# An antibody interface on the loops of a DUF6527 protein

A site made mostly of loops poses a mixed chemical problem. A binder must cover exposed nonpolar side chains while replacing the water around charges and backbone groups. The target here, a DUF6527 family protein from *Deinococcus*, presents such a surface to an antibody Fv.

Target sequence: MTDTIPRRRERFASIVTVARQHEAREQVLAHPGDVALVERGTVRAAVFQCPCGCGDVLVINLDPAAGSAWRHRVDGEQLTLMPSVWRDSGCDSHFVLWRNEIYWCGVTEEDIDVRSWPATLRAELKGWWQAWQRRRRGST

Starting design: VH: EVQLLESGGDLIQPGGSLRLSCAASGVTFSSHKMSWVRQAPGKGLEWVSIIGSGGYAFYADSVKGRFTISRDNSKNTLYLQMHSLRAEDTAVYYCARNLSNYIMDVWGKGTTVTVSS VL: DIVMTQSPSFLSASVGDRVTITCRASQGISNFLAWYQQKPGKAPKLLIQAASRLQSGVPSRFSGSGSGTEFTLTISSLQPEDFATYYCQQYFQPPFTFGQGTKVEIK

Predicted structure:
């Protein structure tokens, strides 16, 4: 029984590859910890539930013919997306997806201490994440 | 049809303060990120600040600590509070609605800020 | 910061000409590139998003291409209403920098 305080997700469990977007939606609704990759010839989209816990299903475009296309990397069953995802919806979630782990950016009133991030993530994304964090605060 | 109208631009001395407003009409102000972009006379465009629908704000280095972006979703209004103004802040200030991924699809007509002795 | 460099800064052309404007990013931005048109005394108008996708109402003589660090805006047959300044903008990461602009004038 886990009906206490809802928590933001800190990671996804695994990747499942499907051929069609409706299959991806069905997958992640049935298994909220999964990321579904839509692949037809090439990887077209990443589909997952918003990690904030709001229940919305996000579709992140990976196909440059369809619009702004995130860069992605698959390491085994782990997905990395670049750049961050910052939602337009009321939850206003802003996060980095790195090897299925979720690193929150400017979503809380307190900045996330980047020193708690893995050293490899800090090295790969340090300039990008710091650019957002420097610009979030209104103080010198 | 979304329309944006800026106001509050003025002539002011260095070190002074101004508050710009951007009145939005049309649908869904509260569900969009909003930006301020400025253009100095005869110069290109410079992004100044962005605010998310939930109120999280980000600033260009040139204005951080001096400018504060805010929004009042009940009034469909975006604000830019400016302090410690400098001559280099002289520009036309545009407000803009962001589409997904920070593109600016609707722009206001601009309001002029002039900072000089 | 990601620096956006446009080329040329200025060009002179006649109605009916094919015009090509180049934009280069100082680091890879995937296809997170927009093009804007600005006429004197007016706000910028979004023409293209995602490097190549035309906004609704933009004439088909406008096209965009590129990915990574090099991008182009092409006007296949210049019309009188196309004389303006054109800006590229990266929206990959803050600050969301613009190119310095390309002014297209009547020859």
């Amino acid at each position: 029984m886990t009906d206490t305080i809802p928590r933001r997700r800190e990671r996804f469990a695994s990747i499942v590859t499907v051929a069609r977007q409706h299959e991806a939606r069905e997958q992640v609704l049935a298994h909220p910890g999964d990321v579904a990759l839509v692949e037809r010839g090439t990887v077209r989209a990443a589909v997952f539930q918003c990690p904030c816990g709001c229940g919305d299903v996000l579709v992140i475009n990976l196909d440059p013919a369809a619009g702004s296309a995130w860069r992605h990397r698959v390491d085994g069953e782990q997905l990395t997306l670049m750049p961050s995802v910052w939602r337009d919806s009321g939850c206003d979630s802003h996060f980095v997806l790195w090897r299925n782990e979720i690193y929150w950016c400017g979503v809380t009133e307190e900045d996330i201490d980047v020193r708690s991030w893995p050293a490899t993530l800090r090295a790969e994304l340090k300039g990008w994440w710091q650019a957002w964090q420097r610009r979030r605060r209104g103080s010198t | 049809e979304v329309q944006l109208l800026e106001s509050g631009g003025d002539l002011i001395q260095p070190g002074g303060s101004l508050r710009l407003s951007c009145a939005a009409s049309g649908v869904t102000f509260s569900s969009h990120k909003m930006s301020w972009v400025r253009q100095a006379p005869g110069k290109g465009l410079e992004w100044v600040s962005i605010i998310g629908s939930g109120g999280y704000a980000f600033y260009a280095d040139s204005v951080k600590g001096r400018f504060t972006i805010s929004r009042d979703n009940s009034k469909n209004t975006l604000y830019l509070q400016m302090h410690s103004l400098r001559a280099e802040d002289t520009a036309v200030y545009y407000c803009a609605r962001n589409l997904s991924n920070y593109i600016m699809d609707v722009w206001g007509k601009g309001t002029t800020v002039t900072v000089s002795s | 910061d990601i620096v956006m460099t446009q080329s040329p800064s200025f060009l002179s052309a006649s109605v009916g000409d094919r015009v090509t404007i180049t934009c280069r990013a100082s680091q890879g931005i995937s296809n997170f590139l927009a093009w804007y048109q600005q006429k004197p005394g007016k706000a910028p108008k979004l023409l293209i998003q995602a490097a190549s996708r035309l906004q609704s109402g933009v004439p088909s003589r406008f096209s965009g291409s590129g990915s990574g660090t090099e991008f182009t805006l092409t006007i296949s047959s210049l019309q009188p209403e196309d004389f303006a300044t054109y800006y590229c903008q990266q929206y990959f990461q803050p600050p969301f920098t613009f190119g310095q602009g390309t002014k297209v004038e009547i020859k």

All structures and changes in binding described here are computed, not measured. Binder residues are marked HC (heavy chain) or LC (light chain) and numbered sequentially along each chain; unmarked residues belong to the target.

## The surfaces around Trp86 and Pro83

The first mutant combines HC Lys33 to Ser, HC Gly52 to Lys, LC Phe92 to Met and LC Phe96 to Ile. HC Lys33 lies against Trp86, hydrogen-bonds to its backbone and forms a salt bridge with Asp88. HC Gly52 grazes Trp86 and Asp92, LC Phe92 meets Arg71 and Pro83, and LC Phe96 has no consistent partner. With these substitutions in place, predicted binding falls sharply. No reliable complex emerges, though losing the salt bridge may contribute.

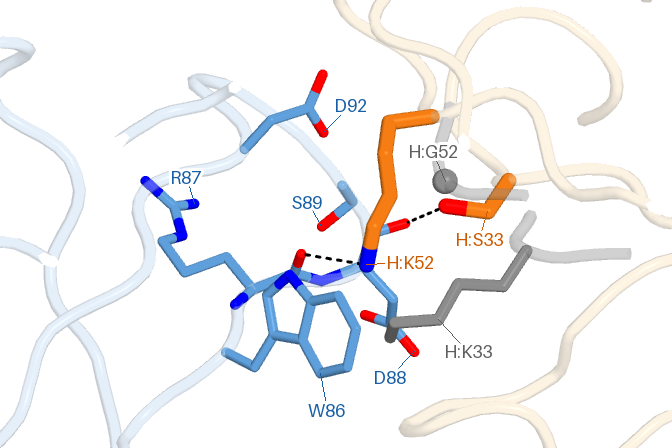
HC Lys33 to Ser and HC Gly52 to Lys near Trp86, Asp88 and Asp92, with old side chains gray, new ones orange and target residues blue. Only one of the repeated predictions is pictured each time, with dashes for its possible hydrogen bonds; only those that persist from model to model count as bonds in the text.

HC Tyr56 to Leu comes with LC Pro94 to Leu. The tyrosine rests on Gly106 and Val107, while the proline skims Ala131 and Arg135. Modelled binding improves, and this mutant becomes the running best. In a shifted pose, HC Leu56 contacts Trp86, His94 and Val107, and its backbone hydrogen-bonds to Asp92. LC Leu94 finds no lasting contact, and HC Lys64 releases Arg134. Added packing around Trp86 plausibly helps, although neither substitution is isolated.

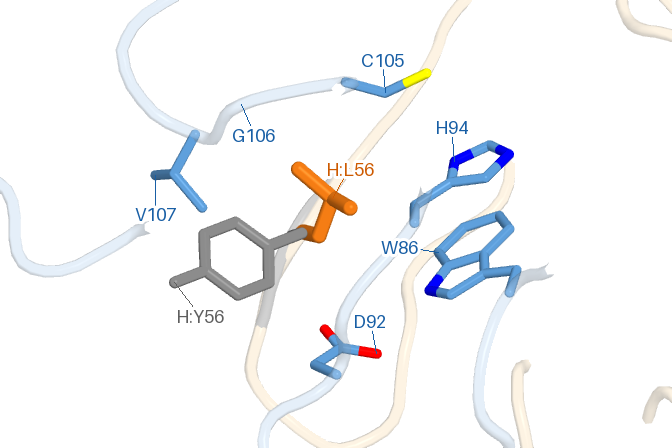
HC Tyr56 to Leu among Trp86, His94 and Val107, with the previous binder superimposed on the new pose.

The next mutant carries HC Leu56 to Val, LC Gly28 to Ala, LC Ser30 to Arg and LC Phe92 to Thr. Besides the leucine contacts just described, these positions supply, respectively, a glancing contact with Trp129, a bond to the Ala69 backbone and packing against Met82 and Pro83. For this combination, predicted binding is far lower. Without a dependable structure, the cause remains unresolved.

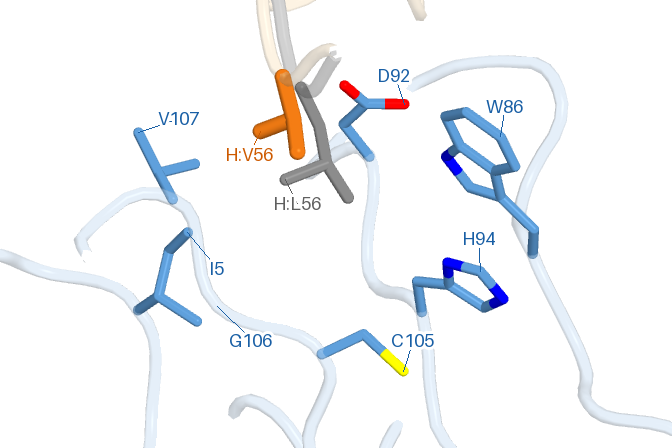
HC Leu56 to Val, superimposed on the earlier pose near Trp86, His94 and Val107.

HC Ser31 to Asp, HC Phe58 to Tyr, HC Tyr102 to Arg and LC Ser30 to Asn follow together. HC Ser31 brushes Asp88, both rings touch Trp86, HC Phe58 also meets His94, and LC Ser30 bonds to the Ala69 backbone. When these substitutions are modelled, the complex is stabilized, and all four are kept. The pose shifts: HC Tyr58 adds a hydrogen bond to His94, HC Arg102 bonds to the side chain and backbone of Ser84, and LC Asn30 bonds to Arg71 and the backbones of Ala69 and Met82. HC Asp31 stays peripheral. The gain probably reflects better pairing of polar groups, but cannot be apportioned.

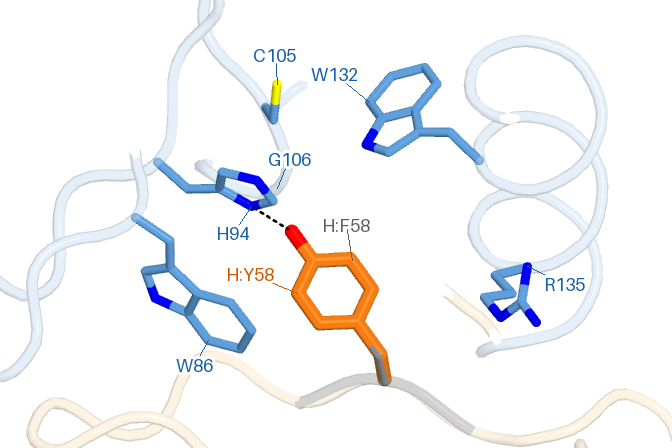
HC Phe58 to Tyr beside Trp86 and His94, with the previous binder superimposed on the new pose.

## The Ser68 loop and the acidic edge

LC Phe32 to Leu is paired with LC Gln93 to Trp. The phenylalanine spans Ser68, Ala69, Trp70 and Pro83, whereas the glutamine just reaches Gly127 and Trp128. With both in place, computed binding drops steeply, and no trustworthy pose results. Leucine may be unable to replace the broad ring, or tryptophan may crowd the rim.

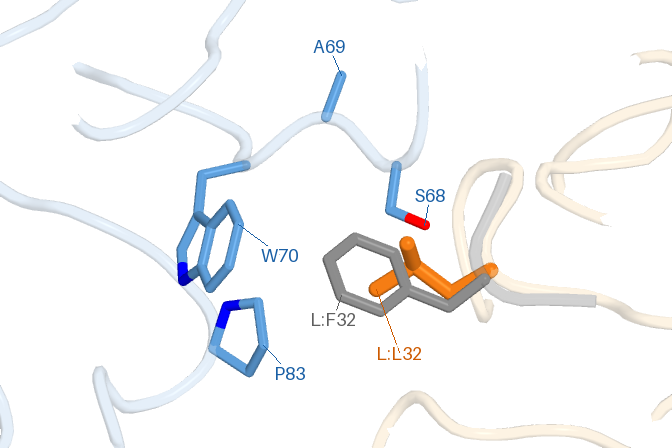
LC Phe32 to Leu, overlaid on the earlier pose beside Ser68, Ala69, Trp70 and Pro83.

HC Leu56 to Ser and HC Arg102 to His replace side chains that cover Trp86 and His94 and bond to Ser84, respectively. Predicted binding remains comparable, and the running best is unchanged. HC Ser56 keeps the backbone bond to Asp92 and adds bonds to Asp92 and the Val107 backbone, while HC His102 disengages. The new polar contacts may offset what is lost.

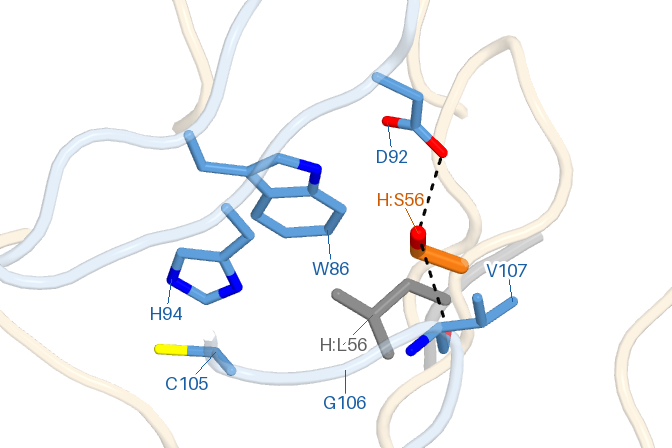
HC Leu56 to Ser near Trp86, Asp92, His94 and Val107.

LC Tyr91 to Glu and LC Phe92 to Gly alter neighbours, the first hydrogen-bonded to Ser68 and the second resting on Met82 and Pro83. For this pair, expected binding is lower. LC Glu91 only grazes Ser68, LC Gly92 scarcely reaches Pro83, and HC Arg102 loses its bond to the Ser84 side chain. Removing both rings probably leaves this patch poorly covered.

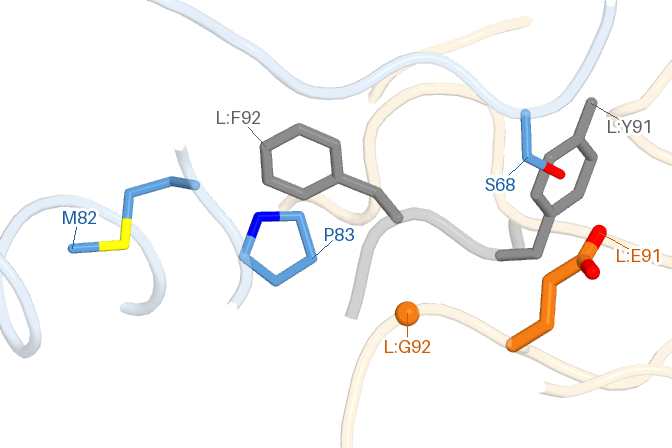
LC Tyr91 to Glu and LC Phe92 to Gly near Ser68, Met82 and Pro83.

LC Asn31 to Ser, made alone, replaces an amide that bonds to the backbones of Gly67 and Ala69. In the model, the complex is strongly destabilized. Serine holds no steady contact, and HC Gly55 loses its bond to Asp92, although LC Arg53 gains one to the Ala66 backbone. Asparagine seems to have the right length and geometry to bridge this loop.

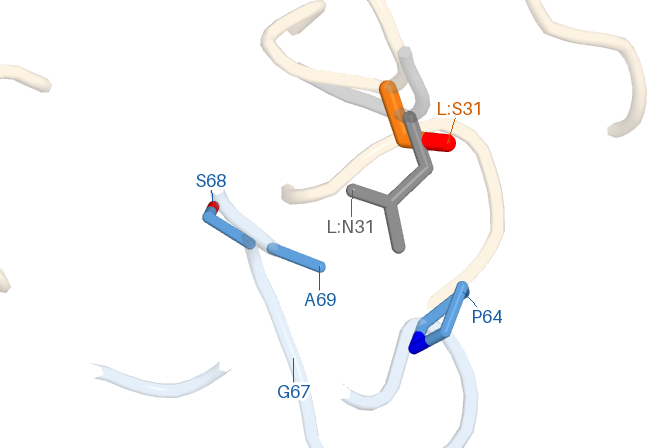
LC Asn31 to Ser beside Gly67, Ser68 and Ala69.

HC Ser100 to Glu changes a CDR-H3 residue in marginal contact with Asp88. With glutamate in place, predicted binding rises, and the substitution joins the running best. The new side chain only brushes Ser68 and Asp88, so the contacts do not explain the gain.

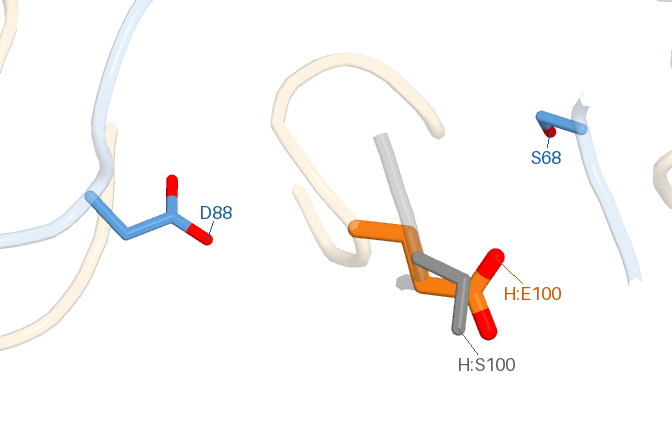
HC Ser100 to Glu near Ser68 and Asp88.

LC Tyr91 to Trp exchanges the phenol bonded to Ser68 for an indole. Computed binding deteriorates markedly. Tryptophan lies against Ser68 without a hydrogen bond, and the pose moves. Since glutamate also misses this bond, the position appears to need the reach and hydroxyl of tyrosine.

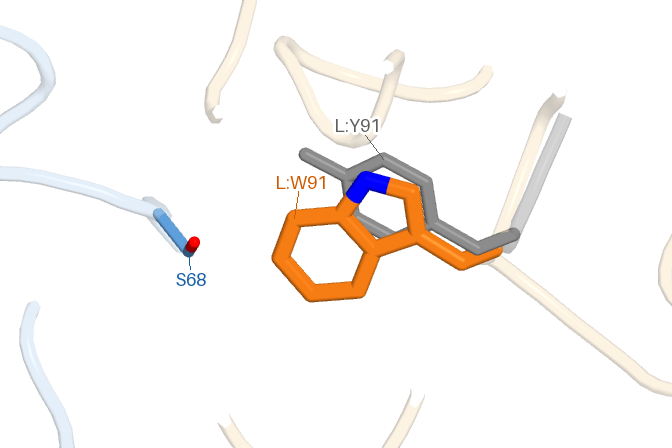
LC Tyr91 to Trp beside Ser68.

HC Lys33 to Trp accompanies LC Phe92 to Trp. The lysine now bonds to the backbones of Trp86 and Arg87 and pairs with Asp88; the phenylalanine covers Met82 and Pro83. For this mutant, predicted binding is much lower. LC Trp92 keeps the same partners, while HC Trp33 packs against Trp86, Asp88 and Asp92 but bonds only to the Arg87 backbone. The pose shifts, rearranging the CDR-H2 contacts. Extra packing is probably a poor exchange for the salt bridge, though either substitution could contribute.

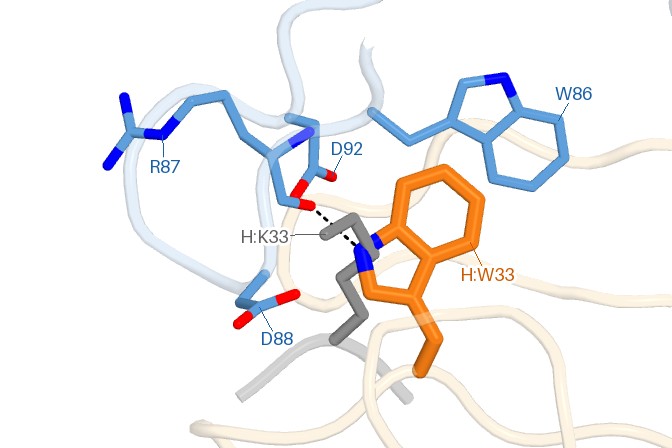
HC Lys33 to Trp among Trp86, Arg87, Asp88 and Asp92.

## Contacts at Asp88, Ala69 and His94

Another mutant joins HC Gly52 to Val, HC Asn101 to Tyr, HC Ile103 to Asn and LC Asn31 to His. HC Gly52 skims Trp86 and Asp92, the HC Asn101 backbone bonds to Asp88, HC Ile103 grazes Ser68, and LC Asn31 bridges Gly67 and Ala69. Once modelled, the complex is greatly destabilized and has no reliable geometry. Loss of the LC Asn31 amide is one candidate cause, and crowding at HC position 52 another.

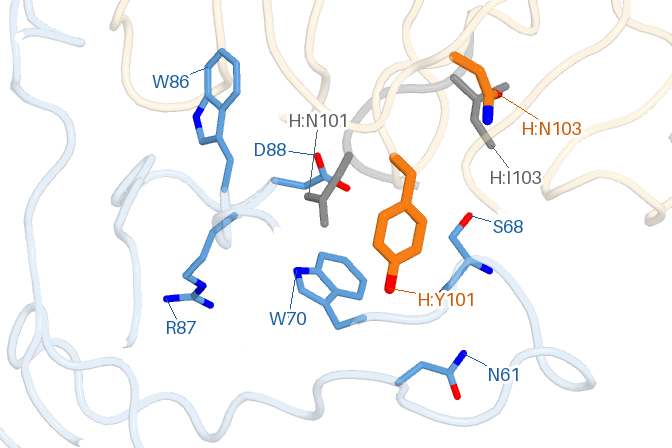
HC Asn101 to Tyr and HC Ile103 to Asn, overlaid on the earlier pose near Ser68, Trp86 and Asp88.

HC Leu56 to Thr is combined with HC Tyr59 to Phe, HC Ile103 to Thr and LC Asn30 to Gln. The leucine touches Trp86, His94 and Val107, the tyrosine brushes Glu109, the isoleucine grazes Ser68, and the asparagine engages Ala69 and Arg71. Predicted binding deteriorates. HC Thr56 gains a bond to Asp92 but leaves Trp86 and His94, LC Gln30 adds a bond to the Met82 backbone, and the other two lose contact. HC Asn101 also releases Asp88. Because the HC Ser56 mutant tolerates a similar loss of packing, that loss alone is an unlikely explanation.

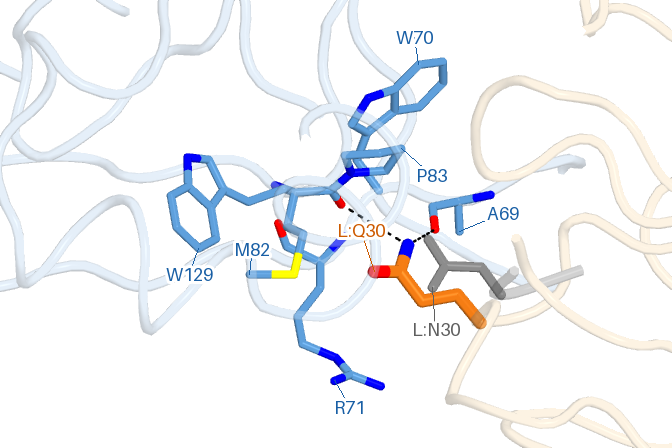
LC Asn30 to Gln near Ala69, Arg71 and Met82.

LC Asn31 to Trp and LC Leu94 to Phe enlarge the residue bridging Gly67 and Ala69 and one lightly touching Trp86. With these rings in place, expected binding falls severely. No credible pose is found, but the result is consistent with a need for asparagine at LC position 31.

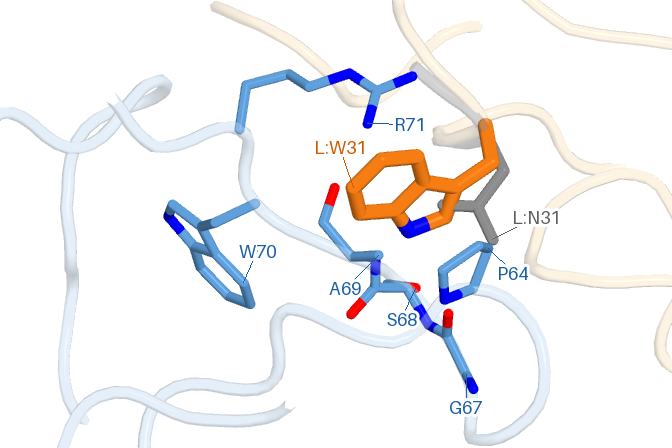
LC Asn31 to Trp, overlaid on the earlier pose beside Gly67, Ser68 and Ala69.

HC Ile50 to Asn and HC Tyr58 to Asn replace two side chains lying against Trp86, the tyrosine also bonding to His94. Modelled binding deteriorates greatly. HC Asn50 hardly reaches Trp86, and HC Asn58 retains Trp86 but loses His94. Although some contacts form elsewhere, HC Leu56 leaves Trp86 and HC Lys33 loses its bond to that residue's backbone. Small polar amides probably make a poor enclosure for the indole.

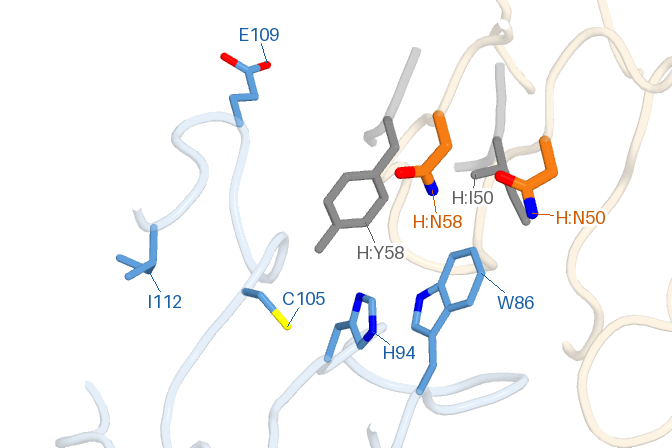
HC Ile50 to Asn and HC Tyr58 to Asn near Trp86 and His94.

## The interface as a whole

The best design overall carries HC Asp31, HC Leu56, HC Tyr58, HC Glu100, HC Arg102, LC Asn30 and LC Leu94. Its interface is confidently modelled, and it is predicted to bind far better than the starting design.

Final design: VH: EVQLLESGGDLIQPGGSLRLSCAASGVTFSDHKMSWVRQAPGKGLEWVSIIGSGGLAYYADSVKGRFTISRDNSKNTLYLQMHSLRAEDTAVYYCARNLENRIMDVWGKGTTVTVSS VL: DIVMTQSPSFLSASVGDRVTITCRASQGINNFLAWYQQKPGKAPKLLIQAASRLQSGVPSRFSGSGSGTEFTLTISSLQPEDFATYYCQQYFQLPFTFGQGTKVEIK

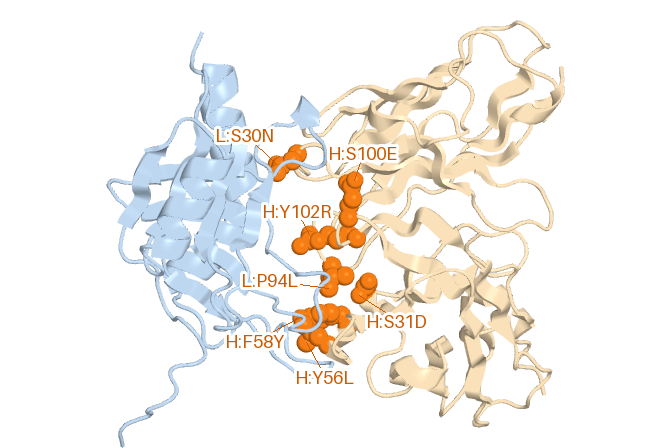
The final complex, with the target pale blue, the binder pale orange and side chains that differ from the start as orange spheres.

On the heavy chain, the predictions favor a nonpolar enclosure for Trp86, formed by HC Ile50, HC Leu56 and HC Tyr58. Polar partners surround it: cationic HC Lys33 for Asp88, the HC Tyr58 hydroxyl for His94, HC Arg102 for Ser84 and the CDR-H2 backbone for Asp92. HC positions 56 and 102 show some latitude, jointly accepting serine and histidine. HC Glu100 is favored in isolation, for reasons that remain unclear.

On the light chain, they favor the LC Asn31 amide against the Gly67 and Ala69 backbones and the LC Tyr91 hydroxyl at Ser68, both supported by single substitutions. Evidence for rings at LC positions 32 and 92, around Pro83, comes only from combined mutants. The changes to avoid are those that trade well-placed hydrogen bonds or the salt bridge for bulk, strip those rings, or surround Trp86 with small polar side chains.